# Editing a minibinder against a DUF6894 family protein

The target is a DUF6894 family protein from *Methylobacterium crusticola*, or possibly one domain of it.

Target sequence: MPQRFYFHLINVTAKIEDPDGVEADNLEQAEAEAISVIDAMRDNGDLILDSAEWRLEICDEDGRVIRSIRLTWDELFPERKSH

Starting binder: SSARRRRQLLMAIKSFIYQVMVDAGESREEAAAAVNGSDFDELLAEVRDPEDFRAARRRRLYRRRRGRMSAEQKRETPDFIRRQLERVERRRRQ

Backbone model:
Amino acid sequence: MPQRFYFHLINVTAKIEDPDGVEADNLEQAEAEAISVIDAMRDNGDLILDSAEWRLEICDEDGRVIRSIRLTWDELFPERKSH
Amino acid sequence: SSARRRRQLLMAIKSFIYQVMVDAGESREEAAAAVNGSDFDELLAEVRDPEDFRAARRRRLYRRRRGRMSAEQKRETPDFIRRQLERVERRRRQ
């Protein structure tokens, strides 16, 4: 059964909320979608920037944090290549 | 994948507004609250050309990362952000 997962951007003092979420069949698919979004943001130079350690948290409909993915600011535009 | 592209653009817009507010001296909590109080359809409407937005965003972020922004430049607020913050404020008063 599809579930709805939310991708919030978190650091130690702030949370930028995802009000819409995404439907996925399971956590593995939700995580793949989150990674795809992060990679696209990195490729476009869109990553979050203020040196604070940012995370993307995958939450379920109950607000439970299921997965946390660390985001790292690179010095300039993204040069990290996907493999 | 229109939905994925929309999500990517929204995350870019939200993080940019957050960073601009923090650069201008707002607390991280205040910046996050303003972003979270924004209407995403309004934000998307303000970004008429996503590639122009991304290019402008990259230029500002590059200058910021390399320490090339003056204090006055850090306090500059792009017009579309100013308009969105005014909308958020008007809704709060109602």
């Amino acid at each position: 059964m599809p579930q709805r997962f939310y991708f919030h951007l978190i650091n130690v003092t702030a949370k930028i909320e995802d009000p819409d979420g995404v439907e996925a069949d399971n956590l593995e698919q939700a995580e793949a979608e989150a990674i795809s979004v992060i990679d696209a943001m990195r490729d476009n130079g869109d990553l979050i920037l203020d040196s604070a350690e940012w995370r993307l948290e995958i939450c379920d409909e109950d607000g439970r944090v299921i997965r946390s993915i660390r985001l790292t600011w690179d010095e300039l535009f993204p040069e990290r290549k996907s493999h | 994948s229109s939905a994925r592209r929309r999500r990517q653009l929204l995350m870019a817009i939200k993080s940019f507004i957050y960073q601009v507010m923090v650069d201008a001296g707002e607390s991280r909590e205040e910046a996050a609250a303003a972003v979270n109080g924004s209407d995403f359809d309004e934000l998307l409407a303000e970004v008429r050309d996503p590639e122009d937005f991304r290019a402008a965003r990259r230029r500002r972020l590059y200058r910021r990362r390399r320490g090339r922004m003056s204090a006055e430049q850090k306090r500059e607020t792009p017009d579309f952000i100013r308009r969105q913050l005014e909308r958020v404020e008007r809704r709060r008063r109602q």

Every structure and binding effect described here is predicted by computation, not measured.

## 1. Y18S, E29R, R57N

Binder Y18 (helix 1) rests against target A14, I16 and W54, and E29 (helix 2) grazes target T13. R57 (helix 4) forms a salt bridge with target D46 and hydrogen-bonds to the nearby backbone.

The mutant is predicted to be severely damaging and cannot be placed reliably. Shortening the side chains at 18 and 57 may sacrifice both packing and charge pairing.

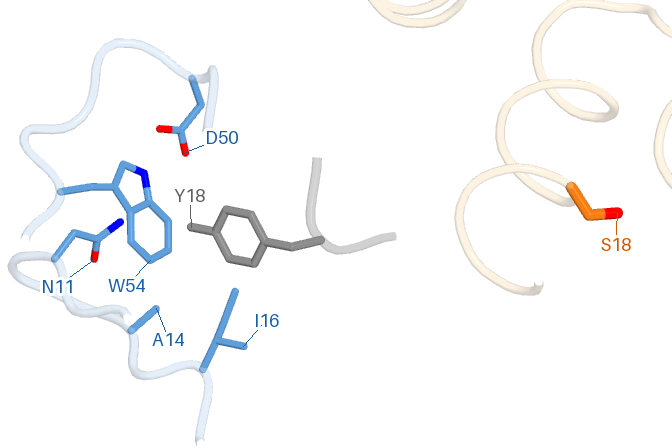
Y18S overlaid on the earlier pose near target A14, I16 and W54, with the old side chain gray, the new one orange and target residues blue. Here and below, any dashes link polar atoms that lie close in one sampled model; a bond that most other predictions lack is treated as absent in the text.

## 2. R6E, K14D, Y18A

In binder helix 1, R6 has no lasting contact, K14 touches target I16 and hydrogen-bonds to the target E17 backbone, and Y18 covers target W54.

Predicted binding falls sharply, and the pose is uncertain. Aspartate cannot donate lysine's hydrogen bond and alanine covers little surface, so either could be responsible.

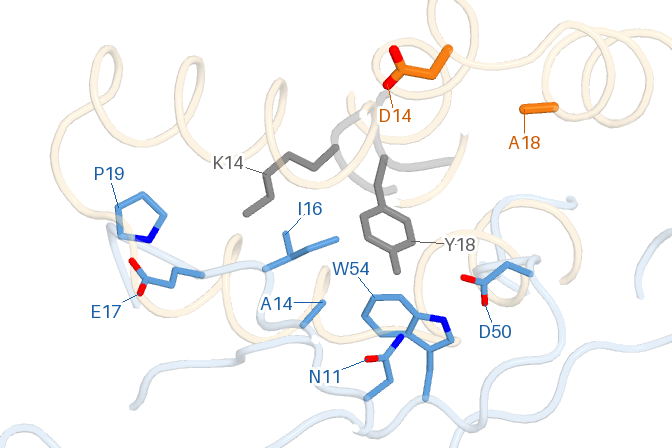
Y18A and K14D overlaid on the earlier pose near target I16, E17 and W54.

## 3. R6E, K14R, R54E

Alongside the noncontacting R6 and the backbone-binding K14, this mutant changes binder R54 (helix 4), which lies against target N44 and pairs with target D46.

These edits are predicted to diminish binding greatly, with no dependable pose. Glutamate at 54 may repel target D46, so the conservative K14R cannot be judged separately.

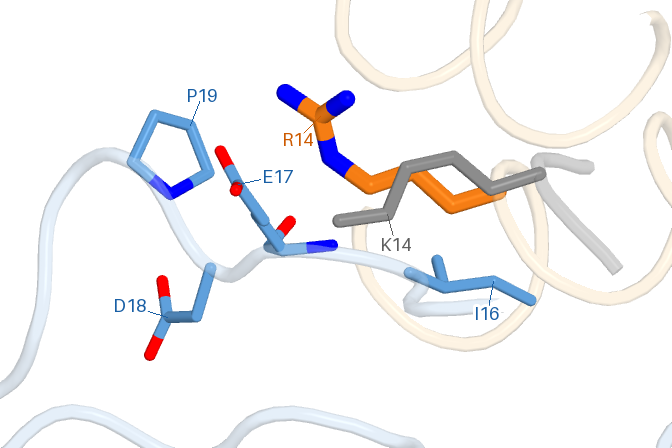
K14R beside target I16, E17, D18 and P19.

## 4. A32T, R65Y

Binder A32 (helix 2) only brushes target A14 and K15, while R65 (helix 4) leans on target W73.

The pair is predicted to be damaging, and its placement is unresolved. These modest contacts do not explain the loss.

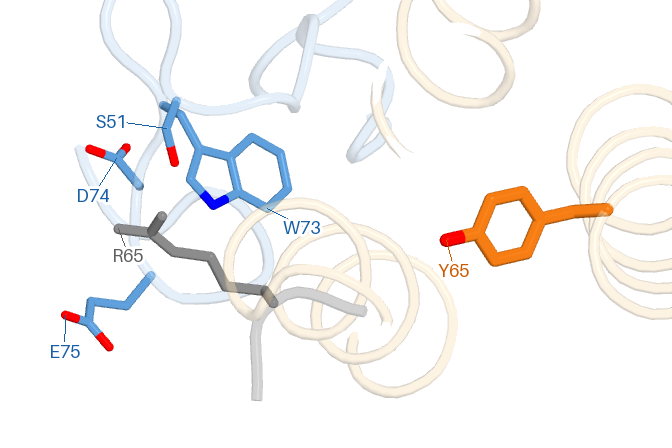
R65Y overlaid on the earlier pose near target W73, D74 and E75.

## 5. R7H, Q8N, N36G

In binder helix 1, R7 pairs with target D18, and Q8 meets target V37 and A40. Binder N36 (helix 2) hydrogen-bonds to the backbone of target K15 and E17.

A large drop in binding is predicted, without a credible pose. Histidine and asparagine may fall short of the old partners, and glycine has no side chain to bond with.

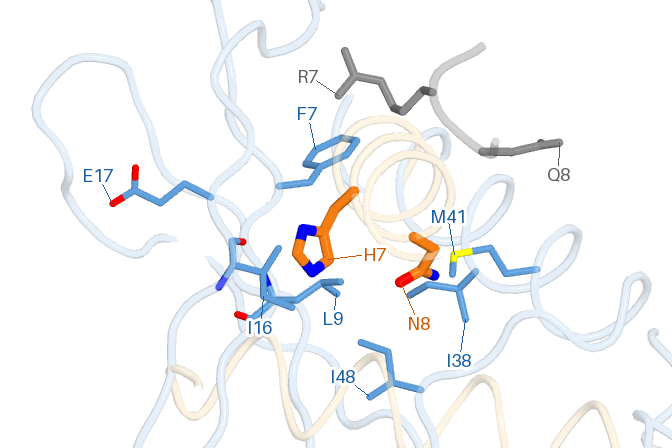
R7H and Q8N overlaid on the earlier pose, with target F7, L9, I16 and M41.

## 6. A12T, N36R, L61R

Binder A12 (helix 1) sits against target D46, N36 holds the target backbone, and L61 (helix 4) skims target G45 and L47.

The combination is predicted to be highly damaging, with no trustworthy placement. Arginine probably cannot reproduce asparagine's short-range backbone bonds.

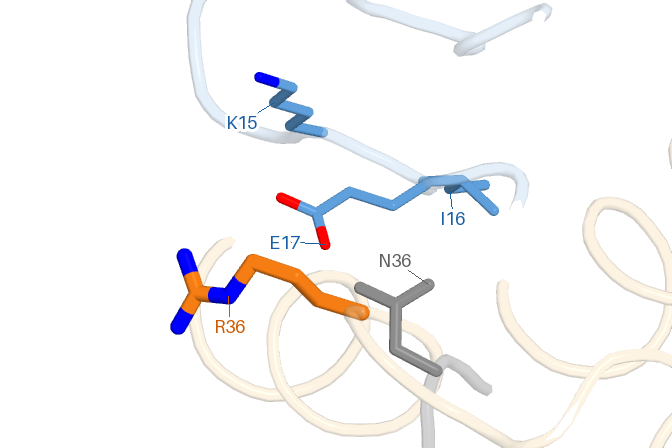
N36R beside target K15, I16 and E17.

## 7. A12E, R58I, R65V

Binder A12 adjoins target D46. In helix 4, R58 hydrogen-bonds to the target N44 backbone and touches target G45 and F77, while R65 meets target W73.

Binding is predicted to diminish steeply, and no clear pose emerges. Glutamate at 12 would put like charges together, which may compound the loss of R58's hydrogen bond.

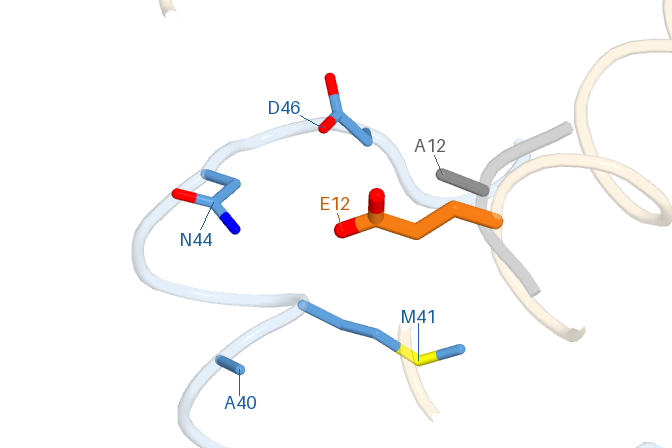
A12E near target M41, N44 and D46.

## 8. Y18M, R54K, R59I

Binder Y18 contacts target A14, I16 and W54, R54 pairs with target D46, and R59 (helix 4) has no regular partner.

This mutant is predicted to diminish binding, and its pose is doubtful. Methionine stays hydrophobic and lysine stays positive, but their different shapes may fit less well. The starting binder remains the working design.

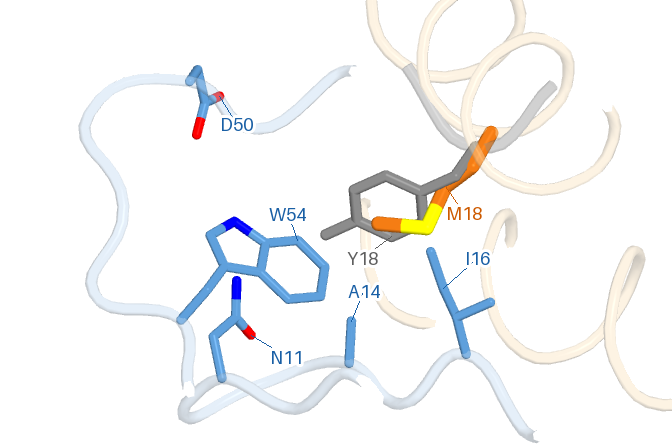
Y18M near target A14, I16 and W54.

## 9. S15L, Y18E

Both positions lie in binder helix 1, where S15 makes only glancing contact with target D46 and I48, and Y18 spans target A14, I16 and W54.

The edits are predicted to boost binding substantially, and this becomes the working design. Binder L15 nestles against target L9 and W54, while E18 still touches target I16 and W54. Nearby, binder R4, R7 and Q8 gain packing on target S36, E33 and M41, respectively. Leucine plausibly fills a hydrophobic space that serine left open, although neither edit is tested alone.

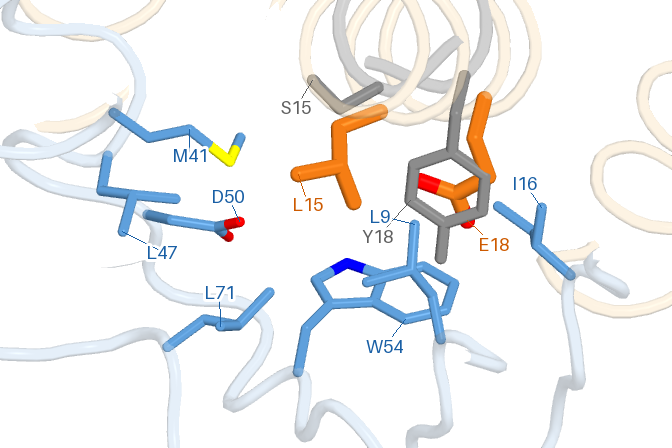
Y18E and S15L among target L9, I16 and W54.

## 10. L10I, K14Q

In binder helix 1, L10 lacks a steady partner, whereas K14 lies along target I16 and bonds to the target E17 backbone.

The prediction is a heavy loss of binding with an unreliable pose. K14Q is the likelier cause, since it removes a charge and shortens a contacting side chain.

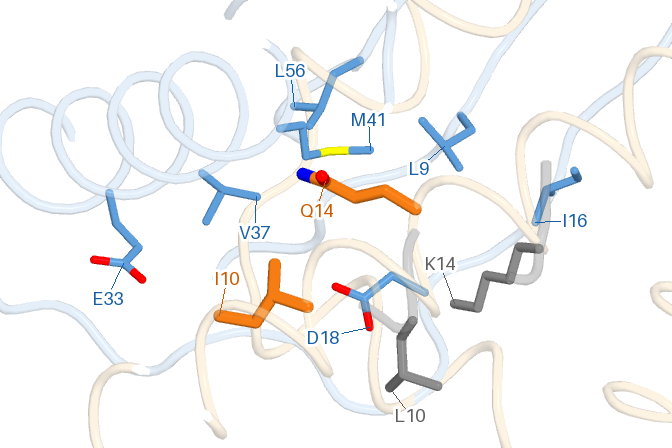
K14Q and L10I overlaid on the earlier pose near target L9, I16 and D18.

## 11. M11V, A12Y, R57N

Binder M11 (helix 1) now sits among target F7, L9, M41 and L56. Binder A12 and R57 both touch target D46.

Together the edits are predicted to be very damaging, leaving the placement unsettled. Valine may underfill the hydrophobic pocket, while tyrosine may crowd target D46.

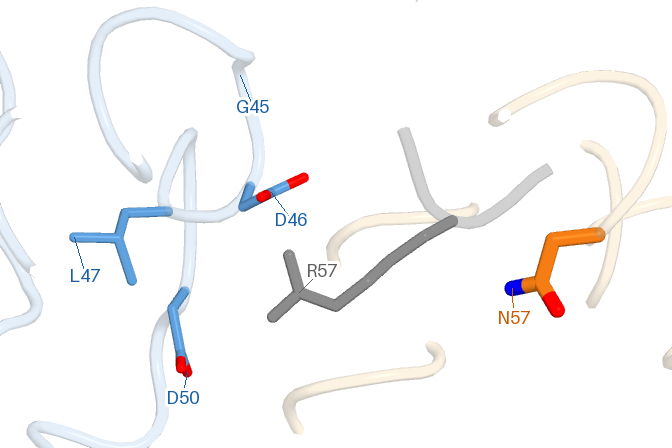
R57N overlaid on the earlier pose near target G45, D46 and L47.

## 12. R4E, R7S, Q8F

Binder R4 and R7 (helix 1) both form salt bridges with target E33 in the working design. Q8 touches target A40 and M41 and hydrogen-bonds to target N44, D46 and the A40 backbone.

Predicted binding declines drastically, with no convincing pose. Likely reasons are a negative charge facing target E33 and a phenylalanine unable to make glutamine's hydrogen bonds.

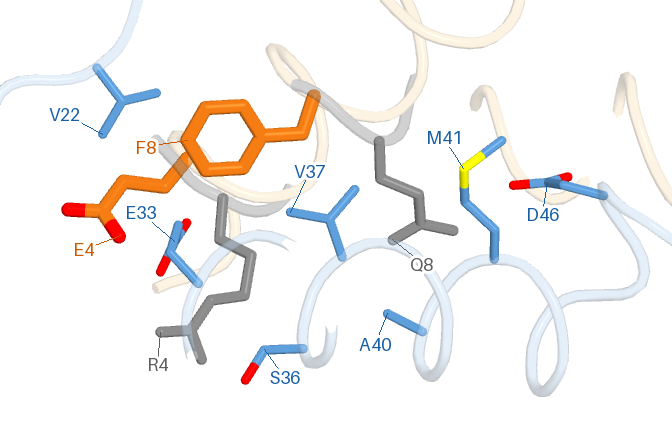
Q8F and R4E overlaid on the earlier pose near target E33, A40, M41 and D46.

## 13. M11L, R28Q, R65N

Binder M11 occupies the hydrophobic pocket, R28 (helix 2) touches target A52, and R65 no longer holds a stable contact.

The mutant is predicted to diminish binding severely, and its pose is undetermined. Branched leucine, like valine, may fit the pocket less well than flexible methionine, though both come with other edits.

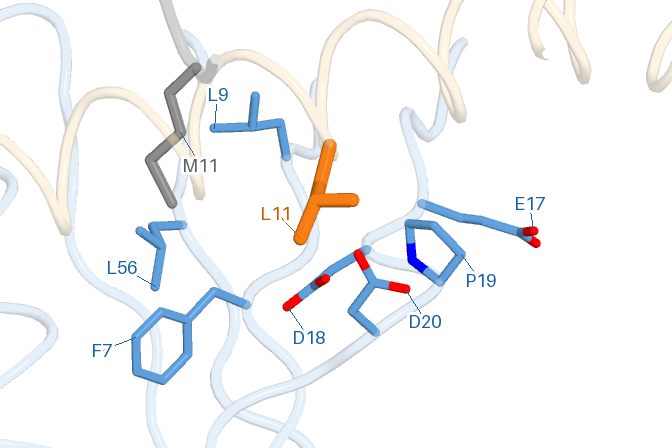
M11L overlaid on the earlier pose near target F7, L9 and L56.

## 14. L15E, E29D, R58A

Binder L15 rests on target L9 and W54, E29 meets target T13, and R58 now just grazes target N44 and G45.

This set is predicted to be strongly damaging, with no secure placement. Burying a charge in leucine's hydrophobic site is the most plausible cost.

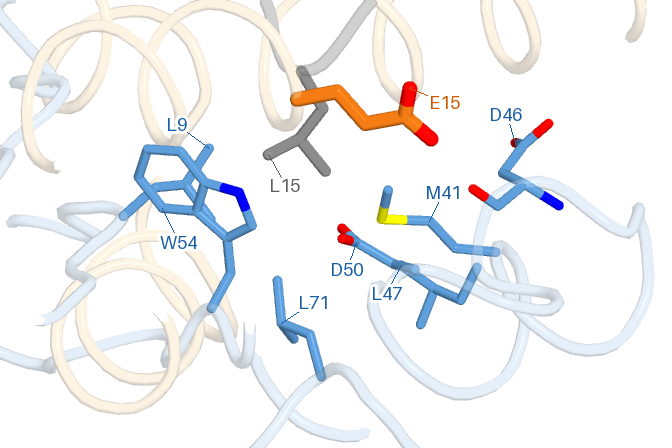
L15E overlaid on the earlier pose near target L9, M41 and W54.

## 15. Q8R, R28H

Binder Q8 hydrogen-bonds around target A40, N44 and D46, and R28 touches target A52.

Binding is predicted to diminish markedly. The binder shifts, neither new residue finds a steady partner, and binder R4 and R7 lose packing on target S36, V22 and E33. Arginine may be too long for the site at 8, despite the acidic target D46 nearby.

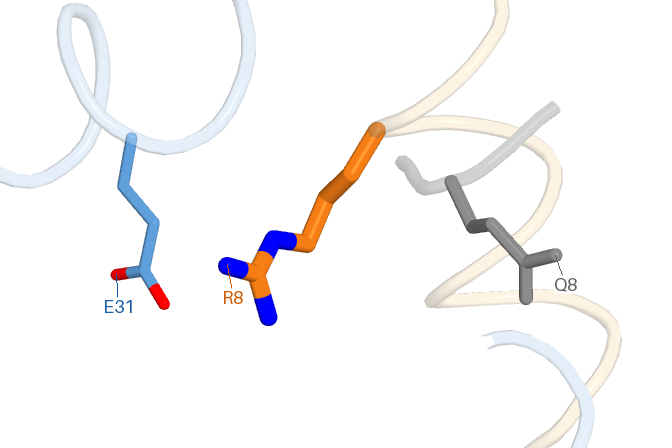
Q8R with the old binder overlaid on the new pose, showing target E31.

## 16. R4W, Q8Y, L61I

Binder R4 pairs with target E33 and touches target S36, Q8 bonds around target N44 and D46, and L61 brushes target I48 and L49.

The edits are predicted to be deeply damaging. Yet binder W4 packs against target F7, V22, A30 and E33, Y8 retains hydrogen bonds to target N44 and D46, and I61 meets target I48. The cost may lie in what is displaced: binder R7 switches to target D18, leaving target E33 without its arginine partners, and binder M11 loses target L56.

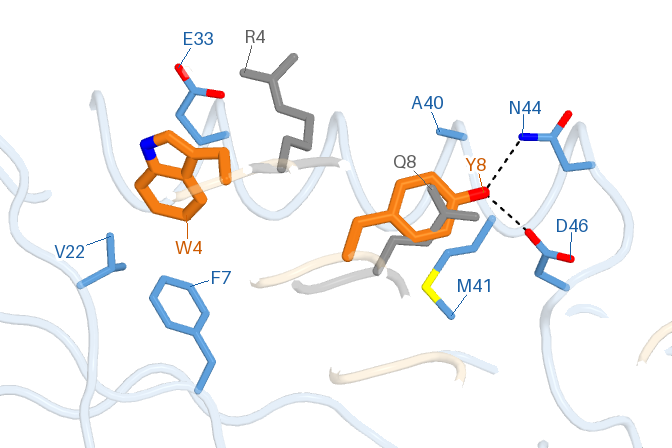
Q8Y and R4W among target F7, V22, E33, N44 and D46.

## 17. R28V, A32Q, R54N

Binder R28 touches target A52, A32 lies lightly against target A14, K15 and I16, and R54 pairs with target D46.

A major loss of binding is predicted, and the pose is ambiguous. Asparagine forfeits the salt bridge, and glutamine may be too bulky at 32.

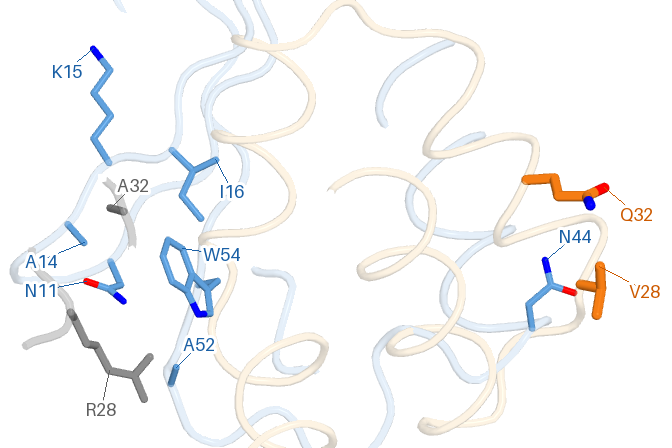
R28V and A32Q overlaid on the earlier pose near target A14, K15, I16 and A52.

## 18. L10I, E18Y, S38V

Neither binder L10 nor S38, in a loop, steadily contacts the target. Binder E18 touches target I16 and W54.

The mutant is predicted to be advantageous and becomes the working design. The restored Y18 packs against target A14, I16 and W54 and hydrogen-bonds to target N11, while I10 and V38 remain without partners. Binder K14 gains target L9, and R28 replaces E29 against target T13. Tyrosine's ring and hydroxyl probably explain the gain, though the edit is not isolated. Its return also points to S15L as the useful edit in mutant 9.

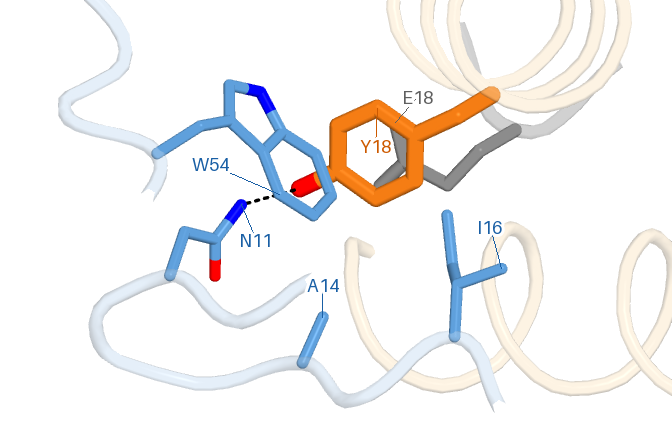
E18Y beside target N11, A14, I16 and W54.

## The resulting design

Mutant 18 is the best overall, differing from the start by L10I, S15L and S38V. It is predicted to bind far better, with a confidently modelled interface.

Final binder: SSARRRRQLIMAIKLFIYQVMVDAGESREEAAAAVNGVDFDELLAEVRDPEDFRAARRRRLYRRRRGRMSAEQKRETPDFIRRQLERVERRRRQ

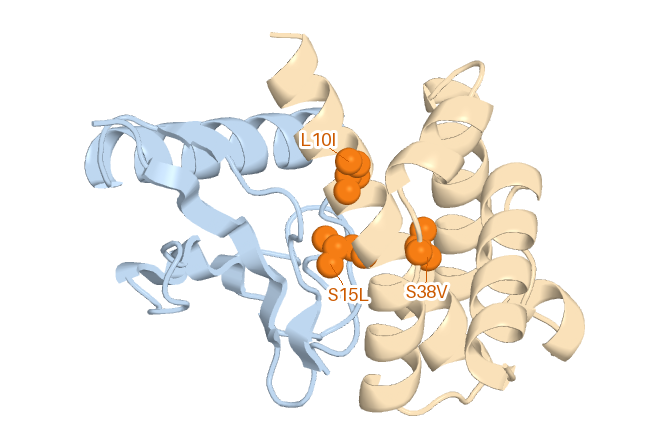
The final complex, with the target pale blue, the binder pale orange and side chains that differ from the start as orange spheres.

## What this target wants

The predictions favor a hydrophobic core on binder helix 1: flexible methionine at 11 among target F7, L9, M41 and L56, leucine at 15 against target L9, L49 and W54, and tyrosine at 18 across target A14, I16 and W54.

Around this core, they favor binder R4 and R7 facing target E33, and R54 and R57 facing target D46. Binder Q8 supplies hydrogen bonds to target A40 and D46, while K14 and N36 hold the target backbone around E17. Small side chains appear to suit binder positions 12 and 32.

The predictions argue against a charge at 15, branching at 11, bulk at 8, and acidic residues facing target E33 or D46. Extra aromatic packing does not appear to compensate for lost salt bridges. Because every mutant combines edits, these preferences for individual positions remain inferences.